Biochemist: The target is an ADF-H domain-containing protein from Pentapetalae.

Target sequence: MDVADQSRTTFHELQRKKTHRYVVFKIDEAKKEVVVEKTGNPAGRYDDFLASLPDNDCRYAVYDFDFVTSENCQKSKIFFVVW

Starting minibinder: GVSIEVLPNGIAIAFDDDEEDEEEEEEEEREFRRQAPRVAEEARRQGNPLADGPGLLERLTAAFRIARRFLRLLRRR

Co-folded model of the target and the binder:
């Protein structure tokens, strides 16, 4: 199983440029690759992300979780989702 | 460290460190195994389909390994 070039590029946009709150991936069975299905804008919230996932189907996703530490430092943590 | 959150229909995993170090990779898997009982109990409490049926620990381990492999592929280059 490999990842499509678009998947890698889109992940880097989320991680480095912060242009996506989340990226939802699916498997292209014909190519045996992980491809991007959709993305969420940076203003999106966690509830919006969860609502975007199918109830009865599998997906992978990455979500950029932003938080503020007790010392007032802005940080982010990337979660990989197995749905 | 490894952070694991239980979702309504899956799990979310965050890795703190780079996995290029073999010792770090083994430590992440040990940390996952330490957390697995808590994750299993939380999944059952939430009614997560992952908790249904036998082999929950095996399924959690598979999900963890998929997450790790997929992130490494995404981060390369």
């Amino acid at each position: 199983m490999d990842v499509a070039d678009q998947s890698r590029t889109t992940f880097h946009e989320l991680q480095r440029k912060k242009t996506h709150r989340y990226v939802v991936f699916k498997i292209d069975e014909a190519k045996k690759e992980v491809v991007v299905e959709k993305t969420g804008n940076p203003a999106g919230r966690y509830d919006d992300f969860l609502a975007s996932l199918p109830d009865n189907d599998c997906r992978y996703a990455v979500y950029d979780f932003d938080f503020v530490t007790s010392e007032n430092c802005q940080k982010s943590k990337i979660f990989f989702v197995v749905w | 460290g490894v952070s694991i959150e239980v979702l309504p229909n899956g799990i979310a995993i965050a890795f703190d460190d780079d996995e290029e170090d073999e010792e770090e990779e083994e430590e992440e898997e040990r940390e996952f195994r330490r957390q697995a009982p808590r994750v299993a109990e939380e999944a059952r409490r939430q009614g997560n389909p992952l908790a249904d049926g036998p082999g929950l620990l095996e399924r959690l381990t598979a999900a963890f390994r998929i997450a790790r492999r997929f992130l490494r592929l995404l981060r390369r280059r």

Structural biologist: Every structure and binding outcome here is computed, with no measurement behind it.

Biochemist: The first mutant is A12M+L74D. The binder's strand residue Ala12 touches target Phe79; its helical Leu74 contacts target Ser7, Phe11, His12 and Phe25. Is looser binding predicted?

Structural biologist: No, about equally tight. Met12 adds target Val81, Asp74 loses steady contact, and the binder shifts. New backbone pairing with target Ile78 may compensate. The starting sequence remains the working design.

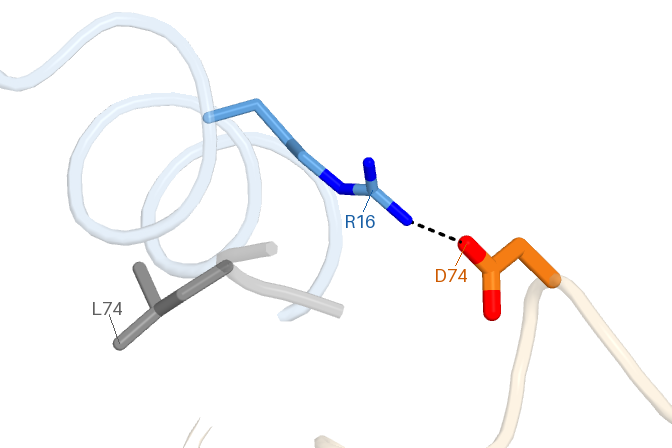
L74D near target Arg16, old binder overlaid on the new pose, with the old side chain gray, the new orange and target residues blue. The close-ups each come from a single predicted structure, whose polar contacts are dashed; the text follows the consensus of the predictions, so the two can differ.

Biochemist: In S3W+A12L+A67L, the original serine hydrogen-bonds to target Lys77 and, like binder Ala12, touches target Phe79. Helical Ala67 meets target Phe80. Is predicted binding unchanged?

Structural biologist: No, it drops. Trp3 only grazes the lysine, Leu12 keeps its partner, and Leu67 spreads onto target Ile78 and Phe79. The pose moves, perhaps to accommodate the combined bulk.

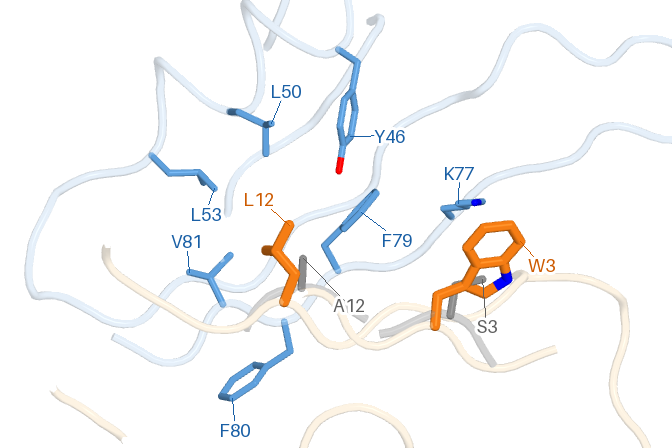
A12L and S3W, overlaid on the new pose, near target Tyr46, Lys77, Phe79 and Val81.

Biochemist: P8Y+N9W alters a binder loop where both residues touch target Trp83, the proline also reaching target Leu50. Should it bind less or more avidly?

Structural biologist: Much less avidly, in the prediction. Trp9 keeps its partner, but Tyr8 finds none. Two aromatic side chains may suit this short turn poorly.

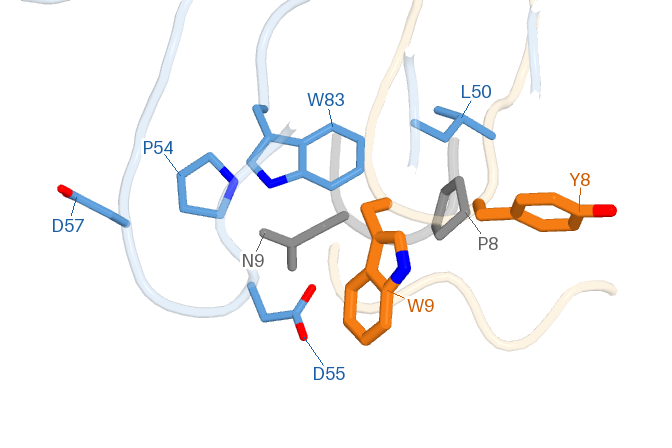
N9W and P8Y near target Leu50, Asp55 and Trp83.

Biochemist: What does L71Q+L74F+R77N do to predicted affinity? Both binder leucines touch target Phe11, Leu71 also meets target Phe80, and the terminal arginine brushes target Arg8 and His12.

Structural biologist: Leaves it about the same. Phe74 adds target Val3, Arg8 and Phe80, while Gln71 loses target Phe11 and Asn77 stays peripheral. Gains and losses may cancel.

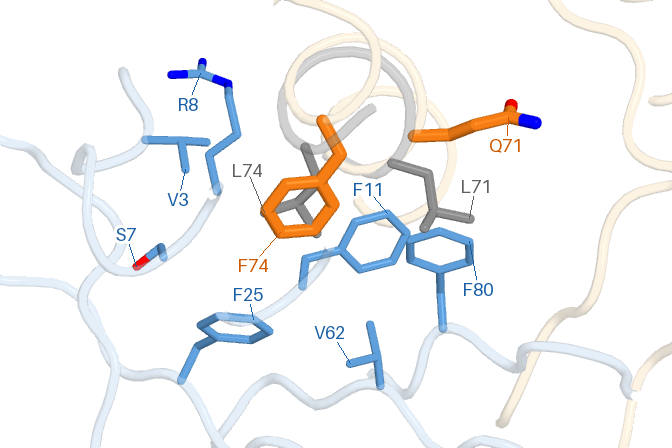
L74F and L71Q among target Val3, Phe11, Phe25 and Phe80.

Biochemist: Rank D16Q+R77Y against the working design. The binder's loop aspartate skims target Lys77, and its last arginine hardly reaches the target.

Structural biologist: They are predicted to bind similarly. Gln16 has no stable partner and Tyr77 only brushes target Arg8, so probably little is at stake.

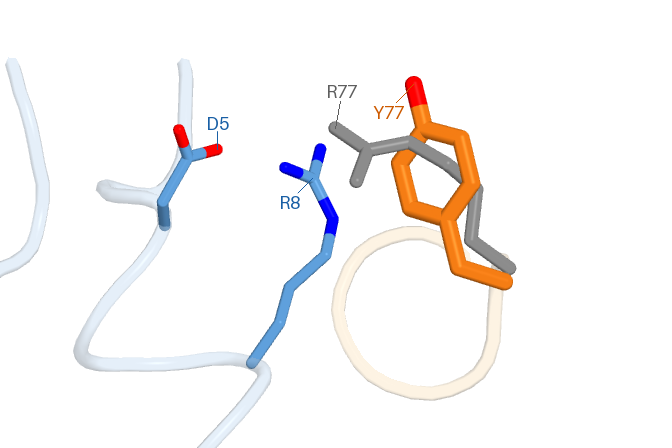
R77Y near target Asp5 and Arg8.

Biochemist: Is I11W+L74A expected to loosen binding? Binder Ile11 pairs its backbone with target Val82, and Leu74 nestles against target Phe11 and Phe25.

Structural biologist: No, it comes out about level. Trp11 preserves the pairing, which uses main-chain atoms. Ala74 retains target Phe11 and the backbone bond to target His12, so a large side chain seems dispensable there.

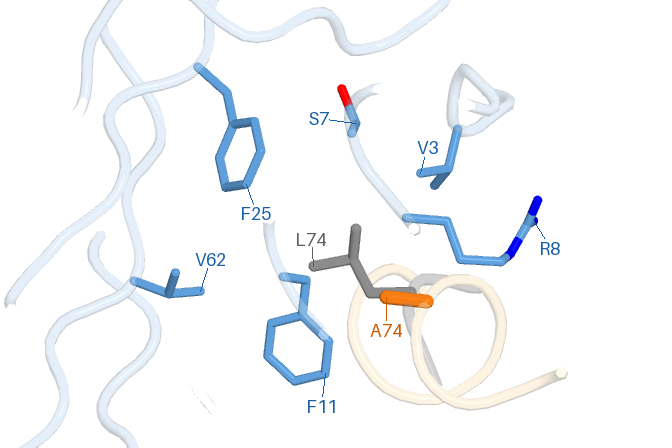
L74A near target Ser7, Phe11 and Phe25.

Biochemist: For I13K+F70Y, binder Ile13 pairs with target Phe80's backbone, while helical Phe70 lies against target Val3, Phe25, Val34, Tyr60 and Phe80. Does predicted binding hold steady?

Structural biologist: No, it falls sharply. Lys13 still pairs, but Tyr70 touches only target Met1 and Val34. A charge or hydroxyl may be costly beside this greasy surface; I can't separate the edits.

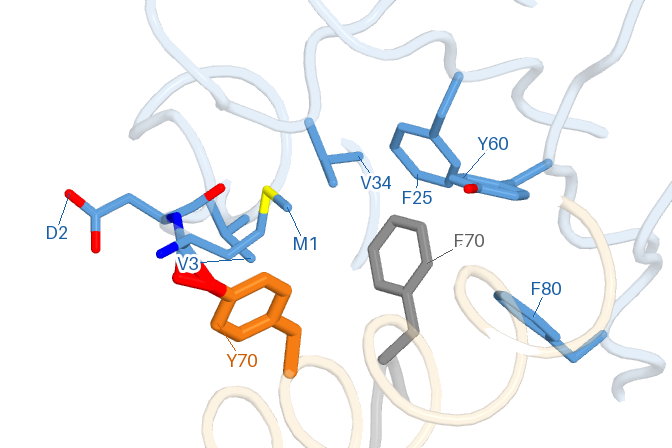
F70Y near target Met1, Phe25, Val34, Tyr60 and Phe80.

Biochemist: Less or more avid with I11G+R75Q+R76A? Binder Ile11 pairs with target Val82, Arg75 rests on target Phe11, and Arg76's backbone bonds to target Arg8.

Structural biologist: Far less avid, by prediction, with no trustworthy pose to read contacts from. Glycine might destabilize the pairing strand, though losing the arginines could also matter.

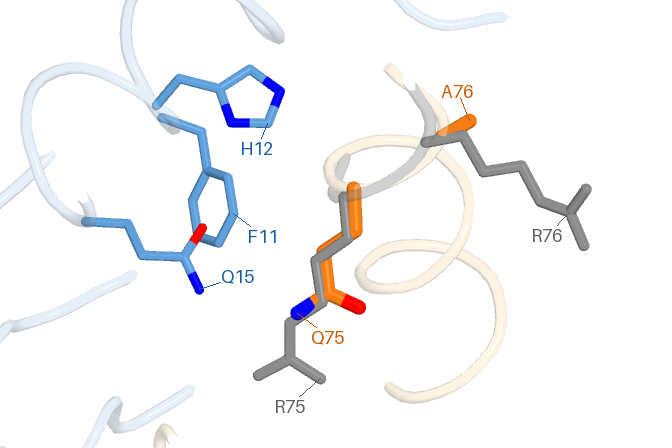
R75Q and R76A near target Phe11, His12 and Gln15.

Biochemist: How does E5I+L74K affect computed affinity? Binder Glu5, in the first strand, touches target Phe79; Leu74 occupies the patch around target Phe11.

Structural biologist: Hardly at all. Ile5 keeps its contact, while Lys74 ends up near the like-charged target Arg16. The binder shifts and pairs with target Ile78, possibly offsetting the lost packing.

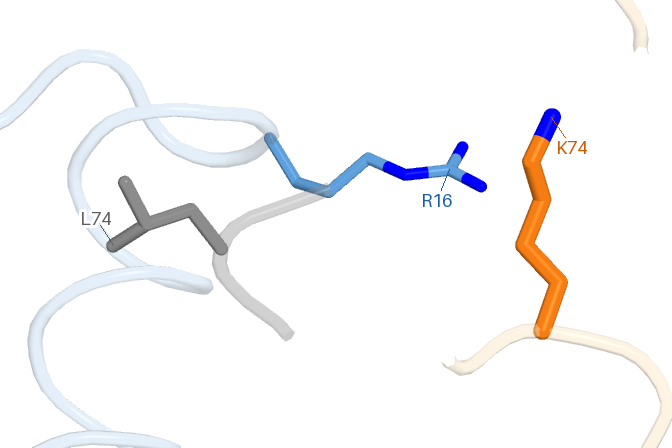
L74K near target Arg16, with the old binder overlaid on the new pose.

Biochemist: Which ranks higher, E20D+E28A or the working design? Neither binder glutamate, one in a loop and one in the first helix, holds a target contact.

Structural biologist: Predicted binding is about equal. The replacements also stay off the interface, which probably explains it.

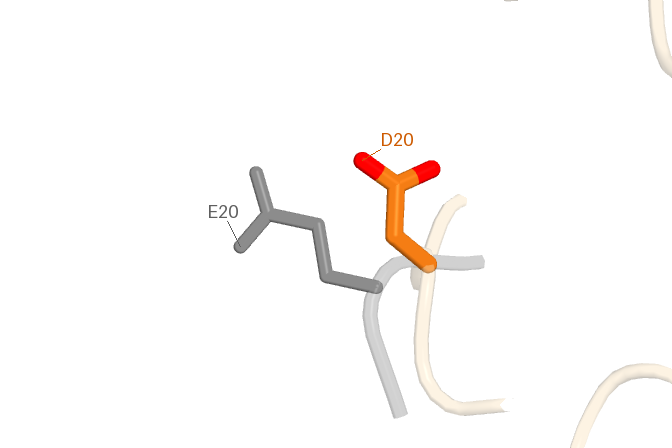
E20D, with no target residue close enough to draw.

Biochemist: Should L7V+P8L+F70L weaken the modelled binding? Binder Leu7 touches target Val81 and Trp83, Pro8 shares that tryptophan, and Phe70 covers the patch around target Phe80.

Structural biologist: No, it stays comparable. Val7 meets target Leu50 and Trp83, Leu8 grazes that tryptophan, and Leu70 keeps target Val34, Tyr60 and Phe80. Position 70 apparently needs no ring.

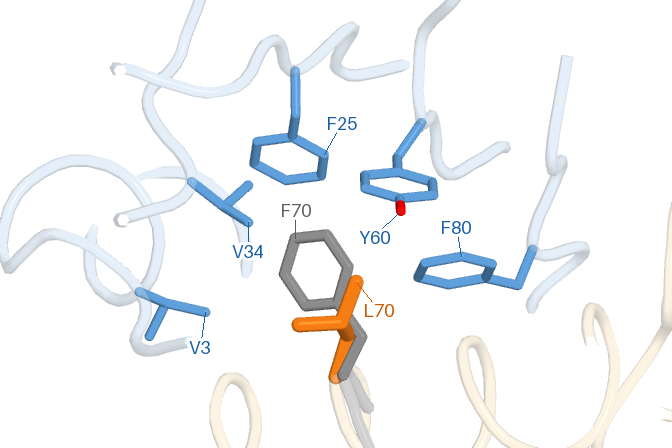
F70L near target Val3, Phe25, Val34, Tyr60 and Phe80.

Biochemist: E19D+E20D shortens two binder loop residues without steady target contacts. Is predicted binding unchanged?

Structural biologist: Yes, essentially. Both keep their charge and find no partner, so we still carry the starting sequence forward.

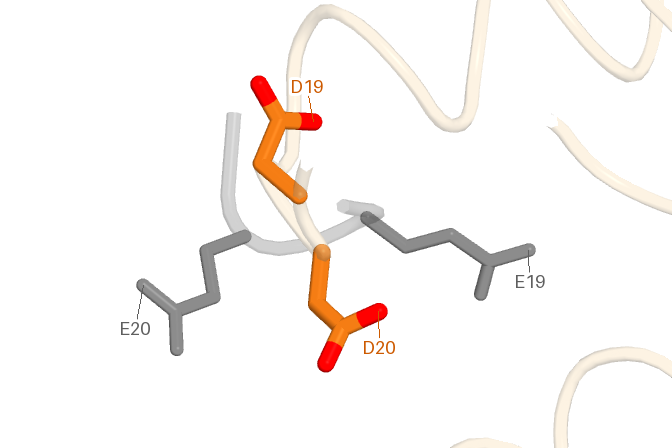
E19D and E20D, overlaid on the new pose, with no target residue nearby.

Biochemist: Take D17A+I66T+F70M. The binder's loop Asp17 has no steady partner, helical Ile66 touches target Tyr60, and Phe70 spans target Val3 to Phe80. Less or more avid?

Structural biologist: More avid, the prediction says, making this the working design. Ala17 stays free, Thr66 keeps the tyrosine, Met70 touches just target Phe80, and binder Leu74 gains target Val3. Flexible methionine may help the helix settle, but the contacts don't explain the gain or single out an edit.

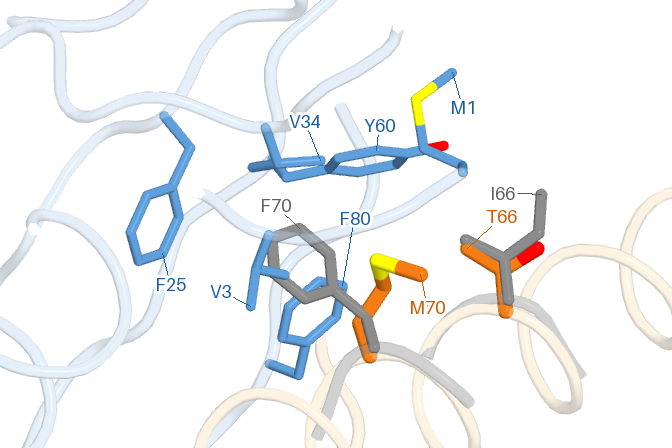
F70M and I66T near target Val3, Val34, Tyr60 and Phe80.

Biochemist: What does E5V+R77Q do to expected affinity? Binder Glu5 lies on target Phe79, and Arg77 now just skims target His12.

Structural biologist: Raises it, so both edits are kept. Val5 touches the same ring, and Gln77 brushes target Arg8 and His12. Valine suits strands, but isoleucine there and other replacements at 77 brought no gain in earlier combinations, so the cause is uncertain.

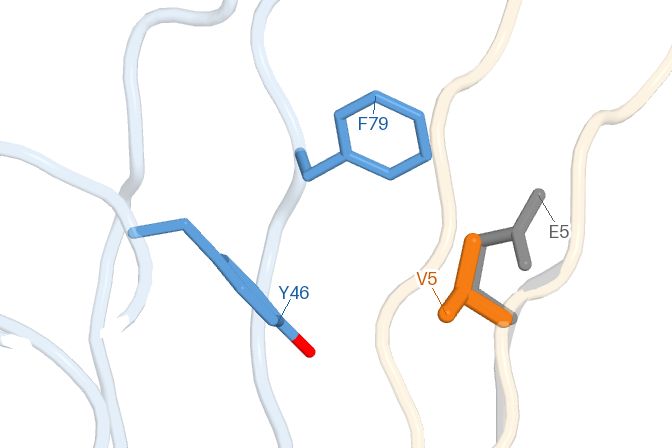
E5V near target Tyr46 and Phe79.

Biochemist: Rank A67V+M70V+L74E against that working design. Binder Ala67 and Met70 touch target Phe80; Leu74 contacts target Val3, Ser7, Phe11, His12 and Phe25.

Structural biologist: The working design is predicted to bind far more strongly. Val67 adds target Phe11, Val70 moves to target Val3 and Arg8, and Glu74 retains only target His12. The pose shifts. Charge at 74 was tolerated before, so the valines, poor helix formers, may contribute.

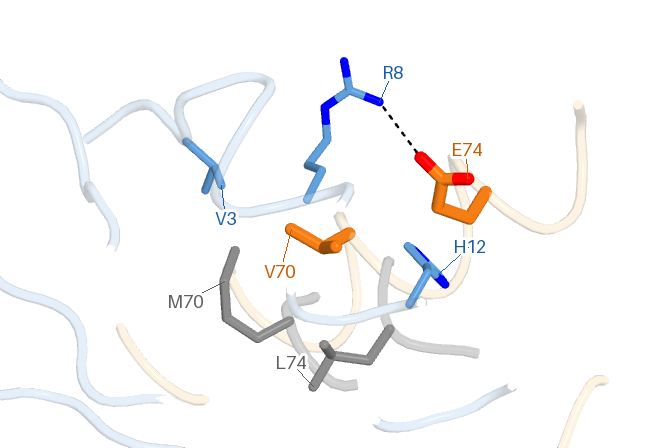
L74E and M70V, overlaid on the new pose, near target Val3, Arg8 and His12.

Biochemist: Is looser binding predicted for S3D+A14D+R75W? The binder's strand residues Ser3 and Ala14 both contact target Lys77 and Phe79, while Arg75 leans on target Phe11.

Structural biologist: Yes, much looser, although both aspartates form salt bridges with the lysine and Trp75 adds target Gln15. The contacts don't account for it; neighboring carboxylates may repel each other or be costly to strip of water.

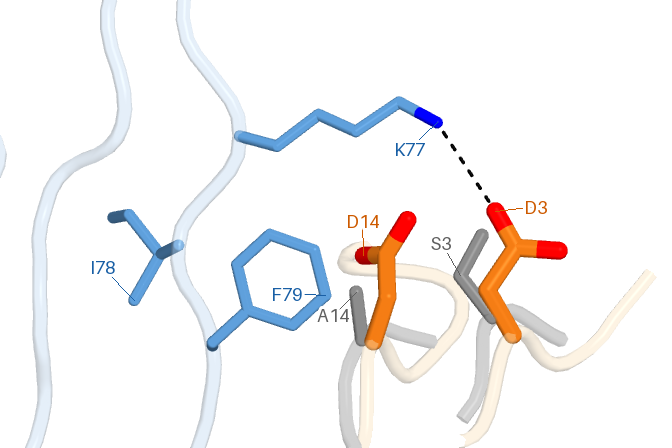
A14D and S3D near target Lys77, Ile78 and Phe79.

Biochemist: Does I13V+L57R leave computed binding unchanged? Binder Ile13 pairs with target Phe80, and helical Leu57 has no lasting target contact.

Structural biologist: No, it goes up, and this becomes the working design. Val13 keeps the pairing and Arg57 stays clear. Binder Asn9 gains a hydrogen bond to target Asp55's backbone, Asp16 a salt bridge to target Lys77, and Thr66 a contact with target Val82, suggesting an indirect improvement in fit.

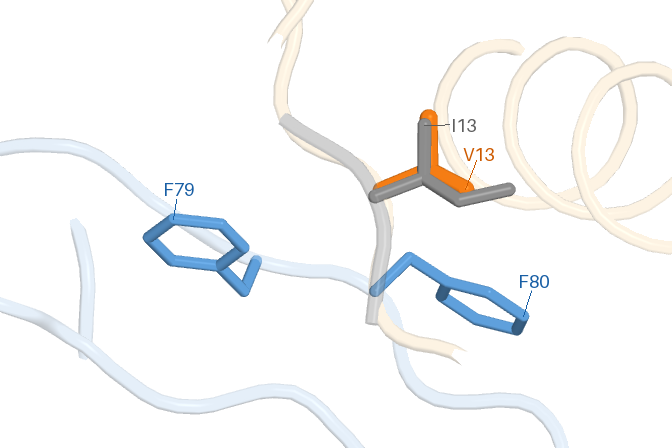
I13V near target Phe79 and Phe80.

Biochemist: Less or more avid with A63L+L73I? In the binder's helix, Ala63 touches target Val82; Leu73 touches target Val3 and bonds through its backbone to target Arg8.

Structural biologist: Much less avid, as modelled. Both keep their packing partners, but the arginine bond disappears, as does binder Asn9's bond to target Asp55. Bulk at 63 or branching at 73 may unseat the helix.

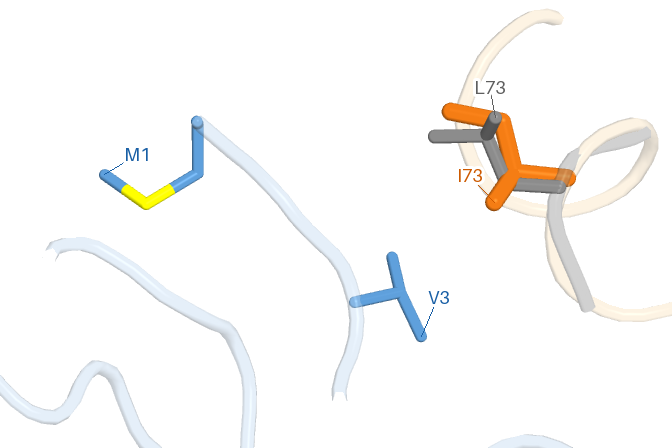
L73I near target Met1 and Val3.

Biochemist: What does L73M+L74K+R75S do to predicted affinity? These binder residues cover target Val3, Arg8, Phe11, His12 and Phe25.

Structural biologist: Reduces it greatly. Met73 touches target Arg8, Lys74 meets target His12 and Gln15, Ser75 loses contact, and the pose shifts. L74K was tolerated earlier, so losing the neighboring contacts as well may be what hurts.

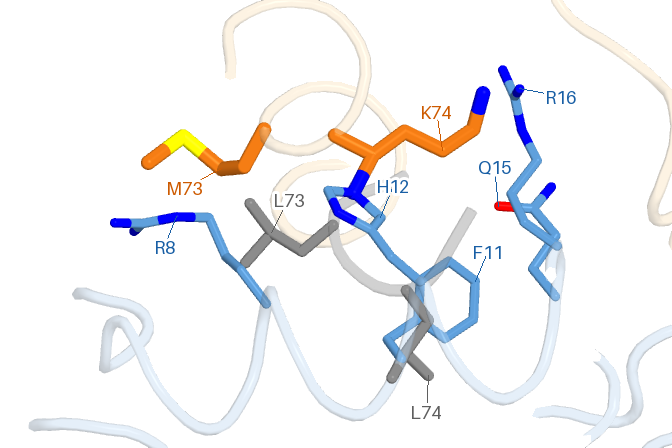
L74K and L73M, overlaid on the new pose, near target Arg8, Phe11, His12 and Arg16.

Biochemist: Which design is best overall?

Structural biologist: The one carrying E5V+I13V+D17A+L57R+I66T+F70M+R77Q, predicted to bind far better than the start, with a confidently modelled interface.

Final sequence: GVSIVVLPNGIAVAFDADEEDEEEEEEEEREFRRQAPRVAEEARRQGNPLADGPGLRERLTAAFRTARRMLRLLRRQ

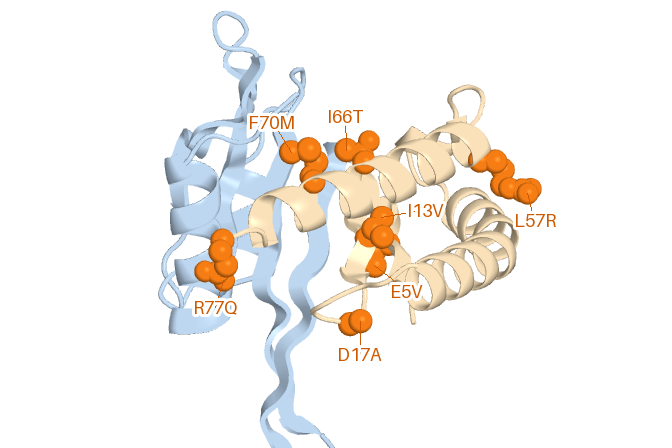
The whole final complex, target pale blue and binder pale orange, with side chains that differ from the start as orange spheres.

Biochemist: What does this target want from a binder?

Structural biologist: The predictions favor a strand pairing with target Phe80 and Val82, beside a helix covering the hydrophobic patch around target Phe11 and Phe80. On the binder's strand side, that means hydrophobic residues at 5, 7, 11 and 13, small ones at 3, 12 and 14, Asn9 by target Asp55 and Trp83, and Asp16 by target Lys77. Along the helix, they favor alanines at 63 and 67, threonine at 66, methionine at 70, leucines at 71, 73 and 74, and arginines at 75 and 76.

Binder position 74 tolerates variety, though every mutant with a charge there shifts pose. The predictions disfavor combinations that enlarge the helix alanines, crowd the loop at 8 and 9 with aromatics, put glycine at 11 or charges at 3, 13 and 14, or replace Leu73 or Arg75. Since edits always came together, these preferences remain inferences.